# Reading a minibinder interface on a DUF306 protein

The target is a DUF306 domain-containing protein, or possibly one domain of it. Its binding site combines a strand, the methionine-rich loop that follows it, and a neighbouring helix.

Target sequence: MKLSSKKLLAALSLPMLMTACASNGDDVKEITAADLQHHNWSLISVDGKAVTAEEGQALPNLEVGEKMTANGNAGCNNFFGQAELKNNQFRIEKMALTMKMCMGESMDVEQAFSQTLSDWSDMTLTKDGLVLKNDAHTLTFKLSDWK

Starting binder, 67 residues: SDLELRIKETDDGYEYILSSDDPELINLFLKMMKILQKKVKKNPKKAKEYMKEFKDFLEDYVKKYNQ

Modelled complex:
Amino acid sequence: MKLSSKKLLAALSLPMLMTACASNGDDVKEITAADLQHHNWSLISVDGKAVTAEEGQALPNLEVGEKMTANGNAGCNNFFGQAELKNNQFRIEKMALTMKMCMGESMDVEQAFSQTLSDWSDMTLTKDGLVLKNDAHTLTFKLSDWK
Amino acid sequence: SDLELRIKETDDGYEYILSSDDPELINLFLKMMKILQKKVKKNPKKAKEYMKEFKDFLEDYVKKYNQ
Repeated sequence: MKLSSKKLLAALSLPMLMTACASNGDDVKEITAADLQHHNWSLISVDGKAVTAEEGQALPNLEVGEKMTANGNAGCNNFFGQAELKNNQFRIEKMALTMKMCMGESMDVEQAFSQTLSDWSDMTLTKDGLVLKNDAHTLTFKLSDWK
Repeated sequence: SDLELRIKETDDGYEYILSSDDPELINLFLKMMKILQKKVKKNPKKAKEYMKEFKDFLEDYVKKYNQ
């Protein structure tokens, strides 16, 4: 029995194509202090899970002010400190926070928020928000400046 | 380098302001607060006792850390 080589042209079914459609939402390539100062961002997700505001609470937020001060609410407790920015990495140096007992389920969000901001994380910045990512967590913020 | 703790007594227990340049200390104190919250939820009648013990523990910890 002669087995002729099977001339399968299945290789002709090329999965064409990905047209490289760049999506807009371009990241800021070199993030500067001026990009962050005088802005406020609300936390909208942690590790891909949407953050739900508890009754009577706003979403956790990060405000960066003049001279790179940082402040906001981590869920239940307030924080403040000195923002540092280096090679698109961000942290709050000498982070201070209140530590009161919190109602509800916000403790896990607060811990992820505070852990991420108190140490270096990779920052991605767009016109609509920012992302902070380290080995443990990914925090996604939406720009929410006060008008 | 430094670990600072300020404590204010309130009607409901204590307010703390913790400051550190060490993210591991920040995380540790947040975990300890979670443990306190679970203990209080489990036995609310002992809340004052647990909060006083926790306050004393934190004061001692910070004092020893800054020696």

All structures and outcomes here come from computation, not measurement.

The binder's second strand pairs with the target through backbone hydrogen bonds to target M95, L97 and M99. The binder's first helix lies across target L97, M99 and M101 and reaches the target helix. Each trial makes substitutions in the running best, initially the starting binder, and is compared with it.

## Trial 1: Y16F and M33L

Problem: Binder Y16, on the second strand, and M33, on the first helix, both rest against target M99. What follows from removing the tyrosine's hydroxyl and exchanging the methionine for leucine?

Solution: Predicted binding is stronger, and both substitutions are carried forward. F16 keeps the tyrosine's contacts, while L33 reaches target K100, M101 and M107 as well as M99. Leucine may fit this methionine cluster better, though neither substitution is tested alone.

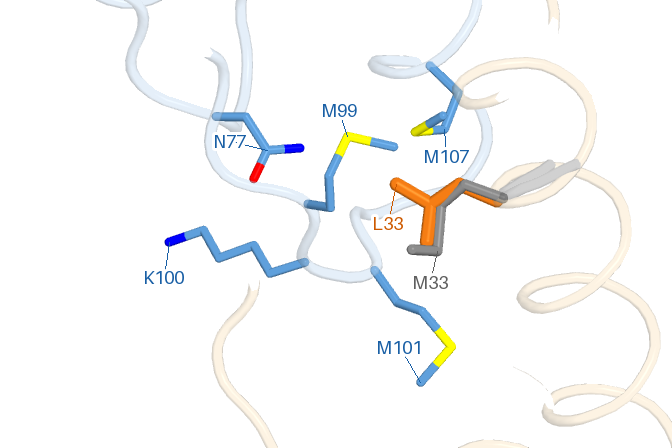
M33L, with the old side chain gray, the new one orange, and target residues including M99, M101 and M107 blue. The close-ups each come from a single predicted structure, whose polar contacts are dashed; the text counts only contacts that most of the models share.

## Trial 2: L18E and M51E

Problem: Binder L18, on the second strand, touches target M99, and binder M51, on the second helix, touches target M101. How do glutamates fare in both places?

Solution: The pair is predicted to diminish binding. E18 retains its contacts, but E51 leaves the target, and the backbone bond from binder S20 to target M95 disappears. Charges are probably costly beside these nonpolar methionines, although the two effects cannot be separated.

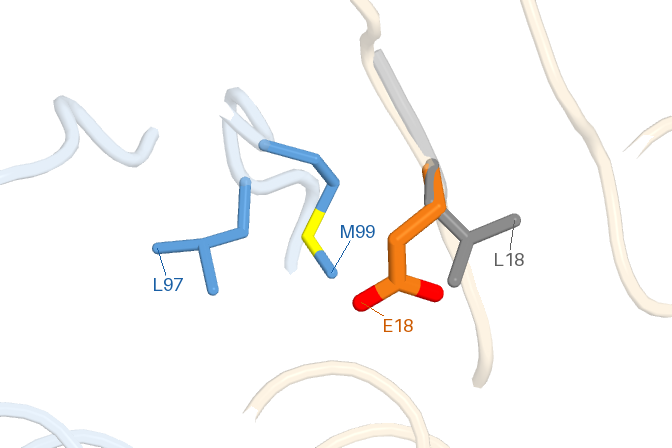
L18E beside target L97 and M99.

## Trial 3: S19Y

Problem: Binder S19 sits within the paired strand, against target A96. What does a large aromatic side chain do here?

Solution: Predicted binding weakens. Y19 adds contact with target F80, but the salt bridge between binder E4 and target K94 is lost. The ring may be too bulky for this part of the pairing.

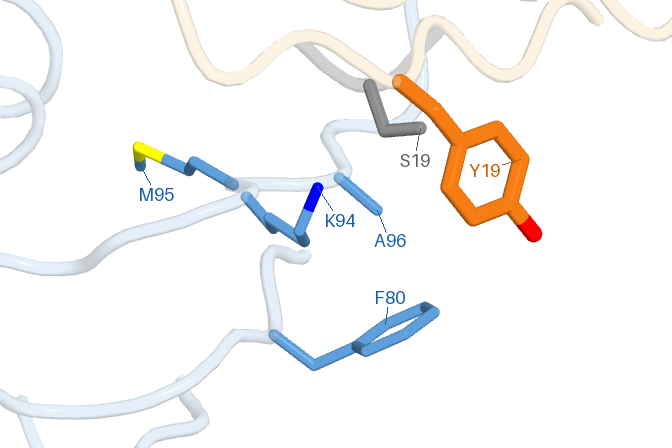
S19Y with target F80, K94 and A96.

## Trial 4: D2S and L33R

Problem: Binder D2, near the chain's start, only grazes target K94, while binder L33 lies among target M99, M101 and M107. What if they become serine and arginine?

Solution: Together they are predicted to diminish binding. R33 forms a salt bridge with target E110 and a hydrogen bond to the backbone of target K100, but gives up M101 and M107. The new polar contacts may not repay the lost packing, though D2S could also contribute.

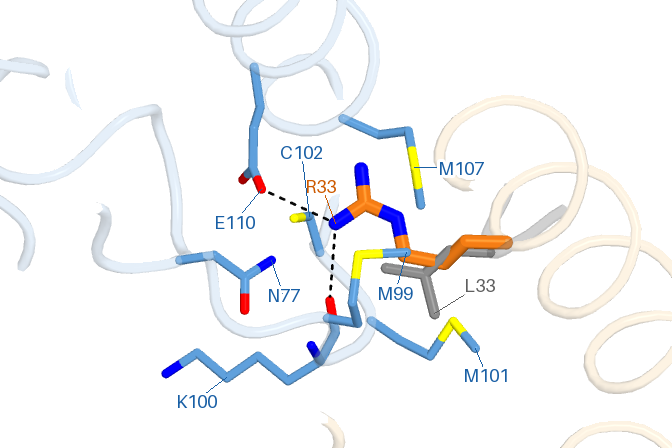
L33R among target M99, K100, M101, M107 and E110.

## Trial 5: I17A

Problem: Binder I17, on the second strand, leans on target F80. What comes of trimming it to alanine?

Solution: Weaker binding is predicted. A17 loses F80 and merely brushes target L97 and T98. A methyl group is probably too short to cover the aromatic ring.

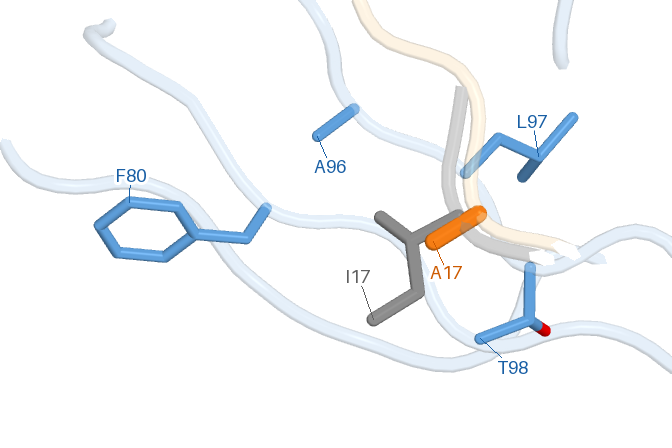
I17A near target F80, L97 and T98.

## Trial 6: L33A and L36F

Problem: On the binder's first helix, L33 meets three target methionines and L36 meets one of them, M101. What happens when the first leucine shrinks and the second grows?

Solution: Predicted binding falls. A33 scarcely reaches target M101, which now contacts binder F36 and F54 but loses binder V40. The likeliest reading is that bulk nearby cannot fill the space left at 33, but neither substitution is isolated.

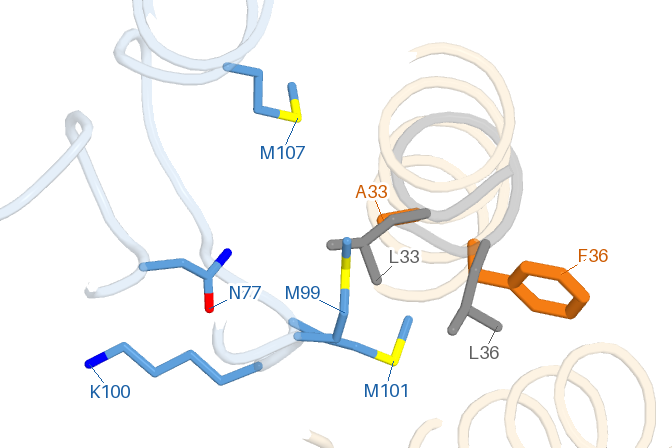
L33A and L36F with target M99, M101 and M107.

## Trial 7: S19D

Problem: Binder S19 is small and neutral where it meets target A96. How does aspartate, short but charged, compare?

Solution: Predicted binding is far weaker. The binder can no longer be placed on the target with confidence, so no new contacts can be described. Perhaps strand pairing would strip too much water from the carboxylate.

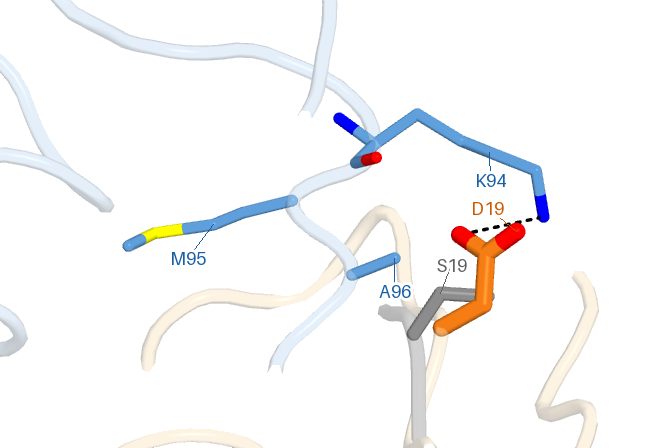
S19D with target K94, M95 and A96.

## Trial 8: E4R

Problem: Binder E4, on the first strand, forms a salt bridge with target K94. What does reversing its charge do?

Solution: The reversal is predicted to diminish binding. R4 finds no lasting contact with the target. Replacing an attraction with two neighbouring positive charges plausibly explains the loss.

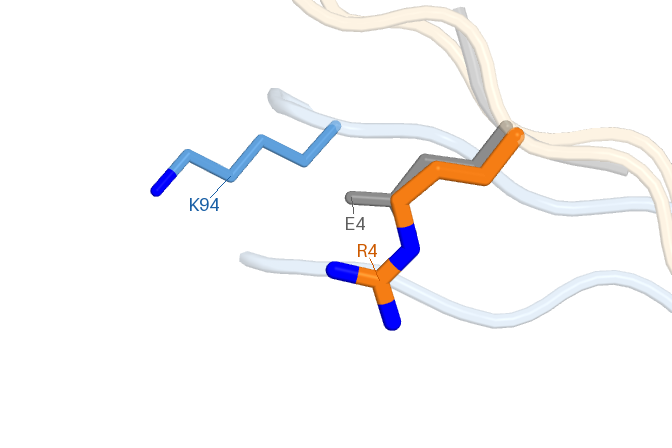
E4R near target K94.

## Trial 9: L3T

Problem: Binder L3, also on the first strand, makes glancing contact with target K94. What is the effect of a smaller, more polar threonine?

Solution: Predicted binding is about the same, and the running best keeps leucine. T3 has no consistent target partner, suggesting that this position contributes little to the interface.

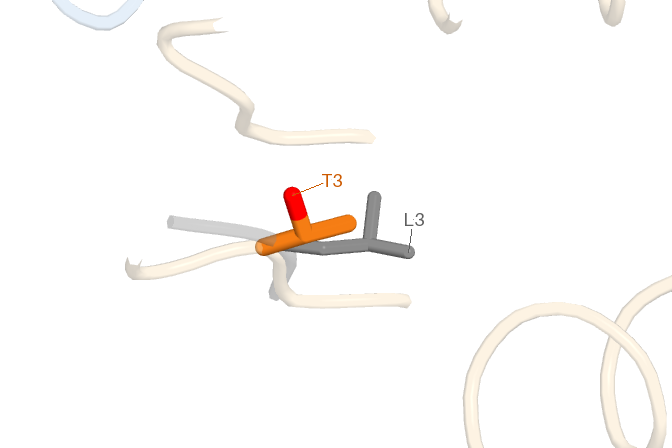
L3T, with no target residue close enough to draw.

## Trial 10: V40M

Problem: Binder V40, late in the first helix, touches target M101. How does a longer, flexible methionine do there?

Solution: Binding is predicted to be weaker. M40 still touches M101, while binder K34 loses its hydrogen bond to target Q111. The extra length might shift the helix, but the local contacts offer no clear explanation.

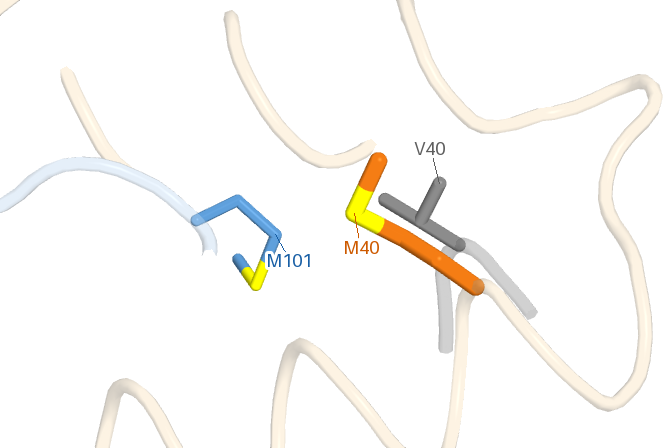
V40M beside target M101.

## Trial 11: F29I

Problem: In the running best, F29 on the first helix only skims target M99. What if its ring gives way to isoleucine?

Solution: The substitution is predicted to diminish binding, even though I29 makes fuller contact with M99. The contacts do not explain this; the ring may help support the binder's own fold.

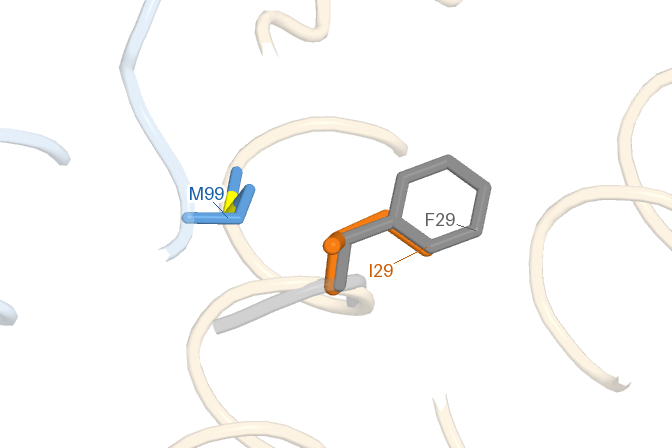
F29I beside target M99.

## Trial 12: I17Y

Problem: Binder I17 offers target F80 a branched, aliphatic surface. How does an aromatic tyrosine compare?

Solution: Predicted binding is weaker. Y17 keeps F80 and adds target A96, so simply reaching F80 is not enough. Since alanine also loses ground, isoleucine's size and its preference for strands may both matter.

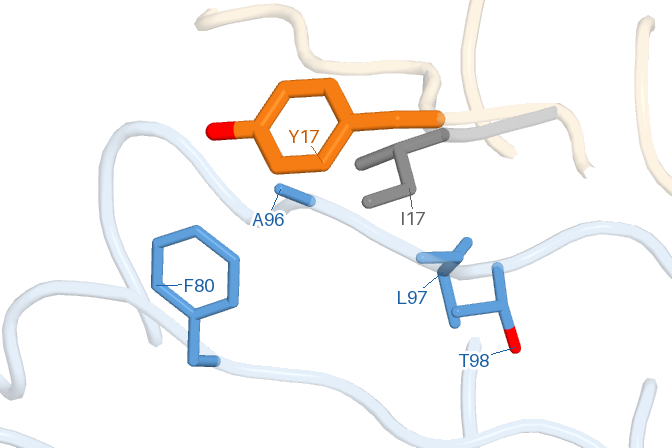
I17Y with target F80 and A96.

## Trial 13: L30H

Problem: Binder L30, on the first helix, contacts target L97, M99 and Q111, where the target's strand and helix meet. What does histidine do at this junction?

Solution: It is predicted to boost binding, and H30 joins the running best. It retains contact with L97 and Q111 and forms hydrogen bonds to target E110 and S114, while binder I26 gains contact with L97. Histidine probably suits this boundary because its ring can pack while its nitrogens engage polar neighbours.

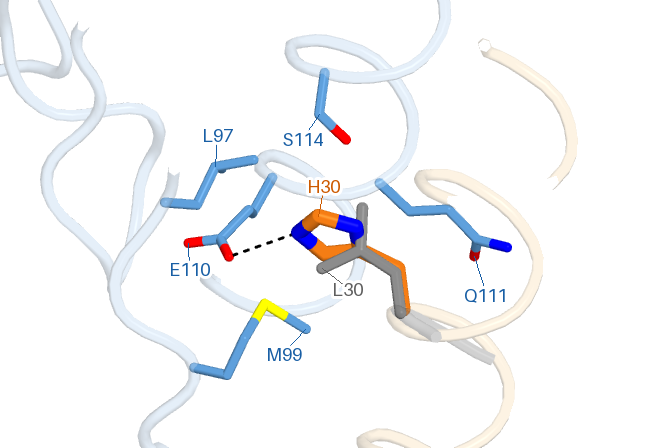
L30H among target L97, E110, Q111 and S114.

## Trial 14: S20R

Problem: Binder S20, at the end of the second strand, shares a backbone hydrogen bond with target M95. What happens when its side chain becomes arginine?

Solution: Predicted binding drops sharply. R20 loses that bond and only brushes target K94 and M95. A long, charged side chain may pry this end of the pairing apart, even though the bond itself uses only backbone atoms.

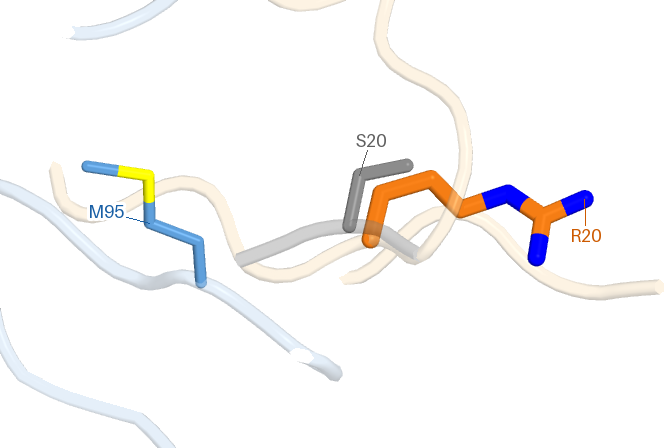
S20R near target M95.

## Trial 15: F16A

Problem: Binder F16 meets target M99 through both packing and a backbone hydrogen bond. What follows from removing its ring?

Solution: Stronger binding is predicted, and A16 is carried forward. The backbone bond survives without the packing, and binder I17 gains contact with target T98, although the first helix loses contact with target M103. A smaller residue may let the strands settle together, but the contacts alone do not establish why.

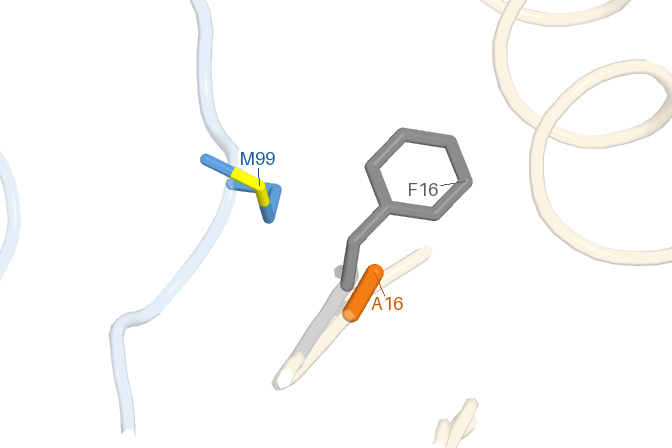
F16A beside target M99.

## Trial 16: S19Y

Problem: Binder S19 still rests on target A96, but the running best now carries A16 and H30. How does tyrosine fare in this setting?

Solution: Here predicted binding is far weaker. Y19 touches A96 without reaching target F80, and renewed contact between the first helix and target M103 does not compensate. All the trials at 19 are consistent with a need for a small, neutral side chain.

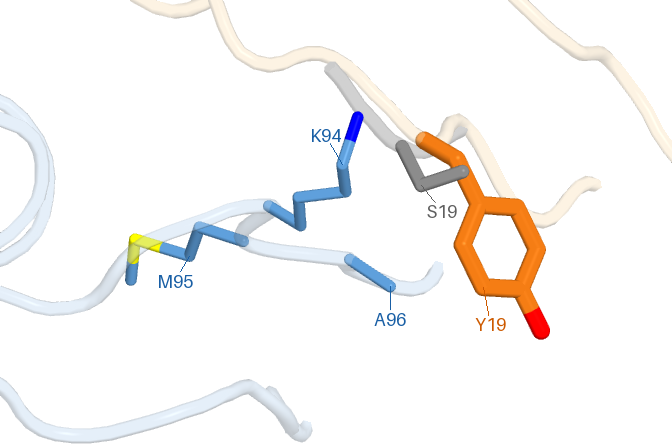
S19Y with target K94, M95 and A96.

## Trial 17: Q37K

Problem: Binder Q37, on the first helix, lies against target M101 and M107 and hydrogen-bonds to the backbone of target C102 and G104. What does lysine change?

Solution: Predicted binding is essentially unchanged, so Q37 stays. K37 keeps M101 and the bond to G104, loses M107 and C102, and picks up target M103. These gains and losses may roughly cancel.

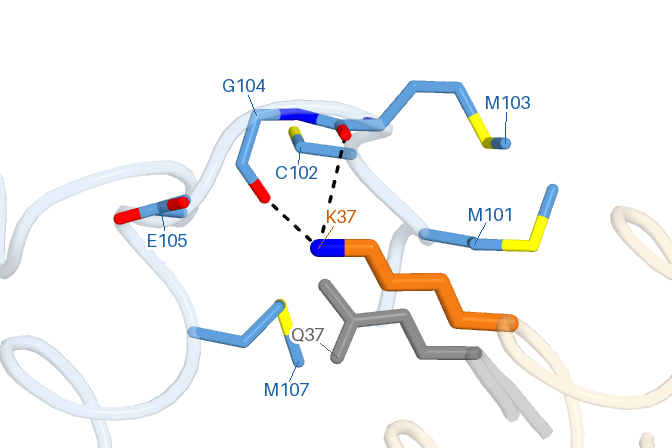
Q37K near target M101, C102, M103, G104 and M107.

## Trial 18: N43E

Problem: Binder N43, in the loop after the first helix, has no persistent target contact. What does a negative charge do there?

Solution: Predicted binding holds about level, and the substitution is not kept. E43 also stays clear of the target, presumably too far away for its charge to matter.

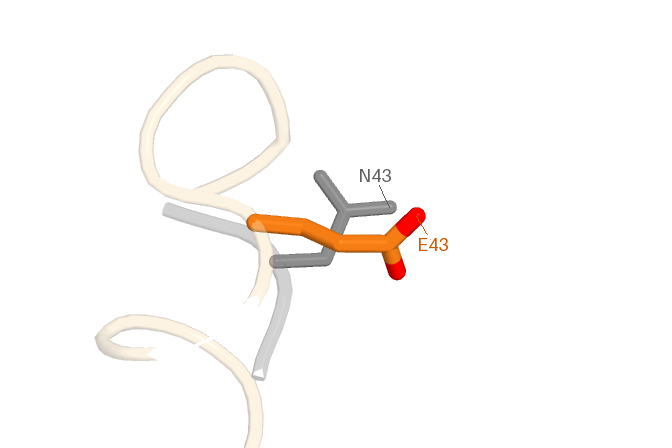
N43E, with no target residue near enough to show.

## Trial 19: I17L and L18F

Problem: Binder I17 touches target F80 and T98, while binder L18 touches target M99 and pairs with the backbone of target L97. How do leucine and phenylalanine serve in their places?

Solution: The pair is predicted to diminish binding. L17 keeps F80 but trades T98 for target A96 and L97. F18 holds its backbone bond, yet both it and binder L33 lose M99. Shape seems to matter beyond hydrophobicity, though neither substitution can be blamed alone.

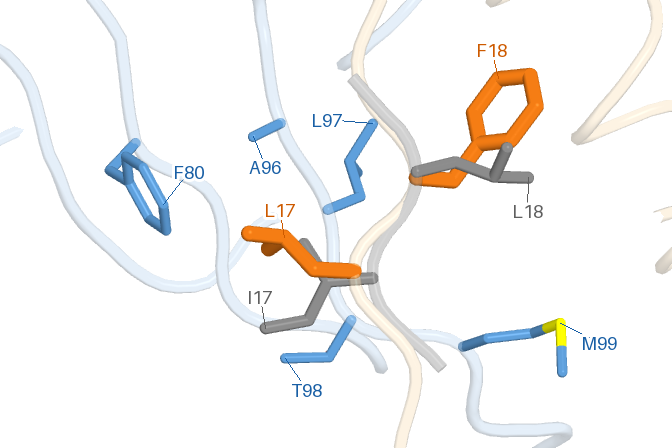
I17L and L18F with target F80, A96, L97, T98 and M99.

## The resulting design

The overall best sequence: SDLELRIKETDDGYEAILSSDDPELINLFHKMLKILQKKVKKNPKKAKEYMKEFKDFLEDYVKKYNQ

It carries Y16A, L30H and M33L relative to the start. Its predicted binding is far stronger, and its interface is modelled with confidence.

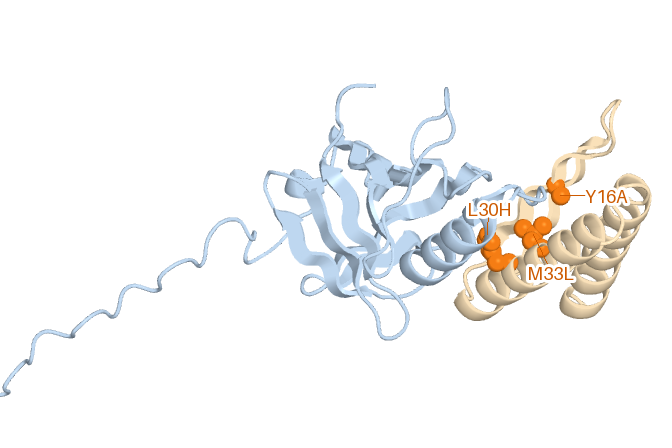
The whole final complex, with the target pale blue, the binder pale orange, and side chains that differ from the start as orange spheres.

## What this target wants from a binder

The predictions favor a binder strand whose positions 16, 18 and 20 pair with the backbone of target M99, L97 and M95. Alanine is preferred at 16, isoleucine at 17 against target F80, and leucine at 18 against target M99. Small, neutral serines suit 19 and 20, where bulk or charge brings the largest predicted losses. Nearby, glutamate at binder position 4 is favored over arginine beside target K94.

Along the binder's first helix, the predictions favor F29, L33, L36 and V40 as nonpolar cover for the target's methionines. Polar groups suit the border of that patch: binder H30 bonds to target E110, binder K34 to target D108 and Q111, and binder Q37 to the target loop's backbone. The changes to avoid appear to be crowding the paired strand, putting charge in the middle of the methionine patch, and exchanging a well-fitted side chain for one that merely touches more residues.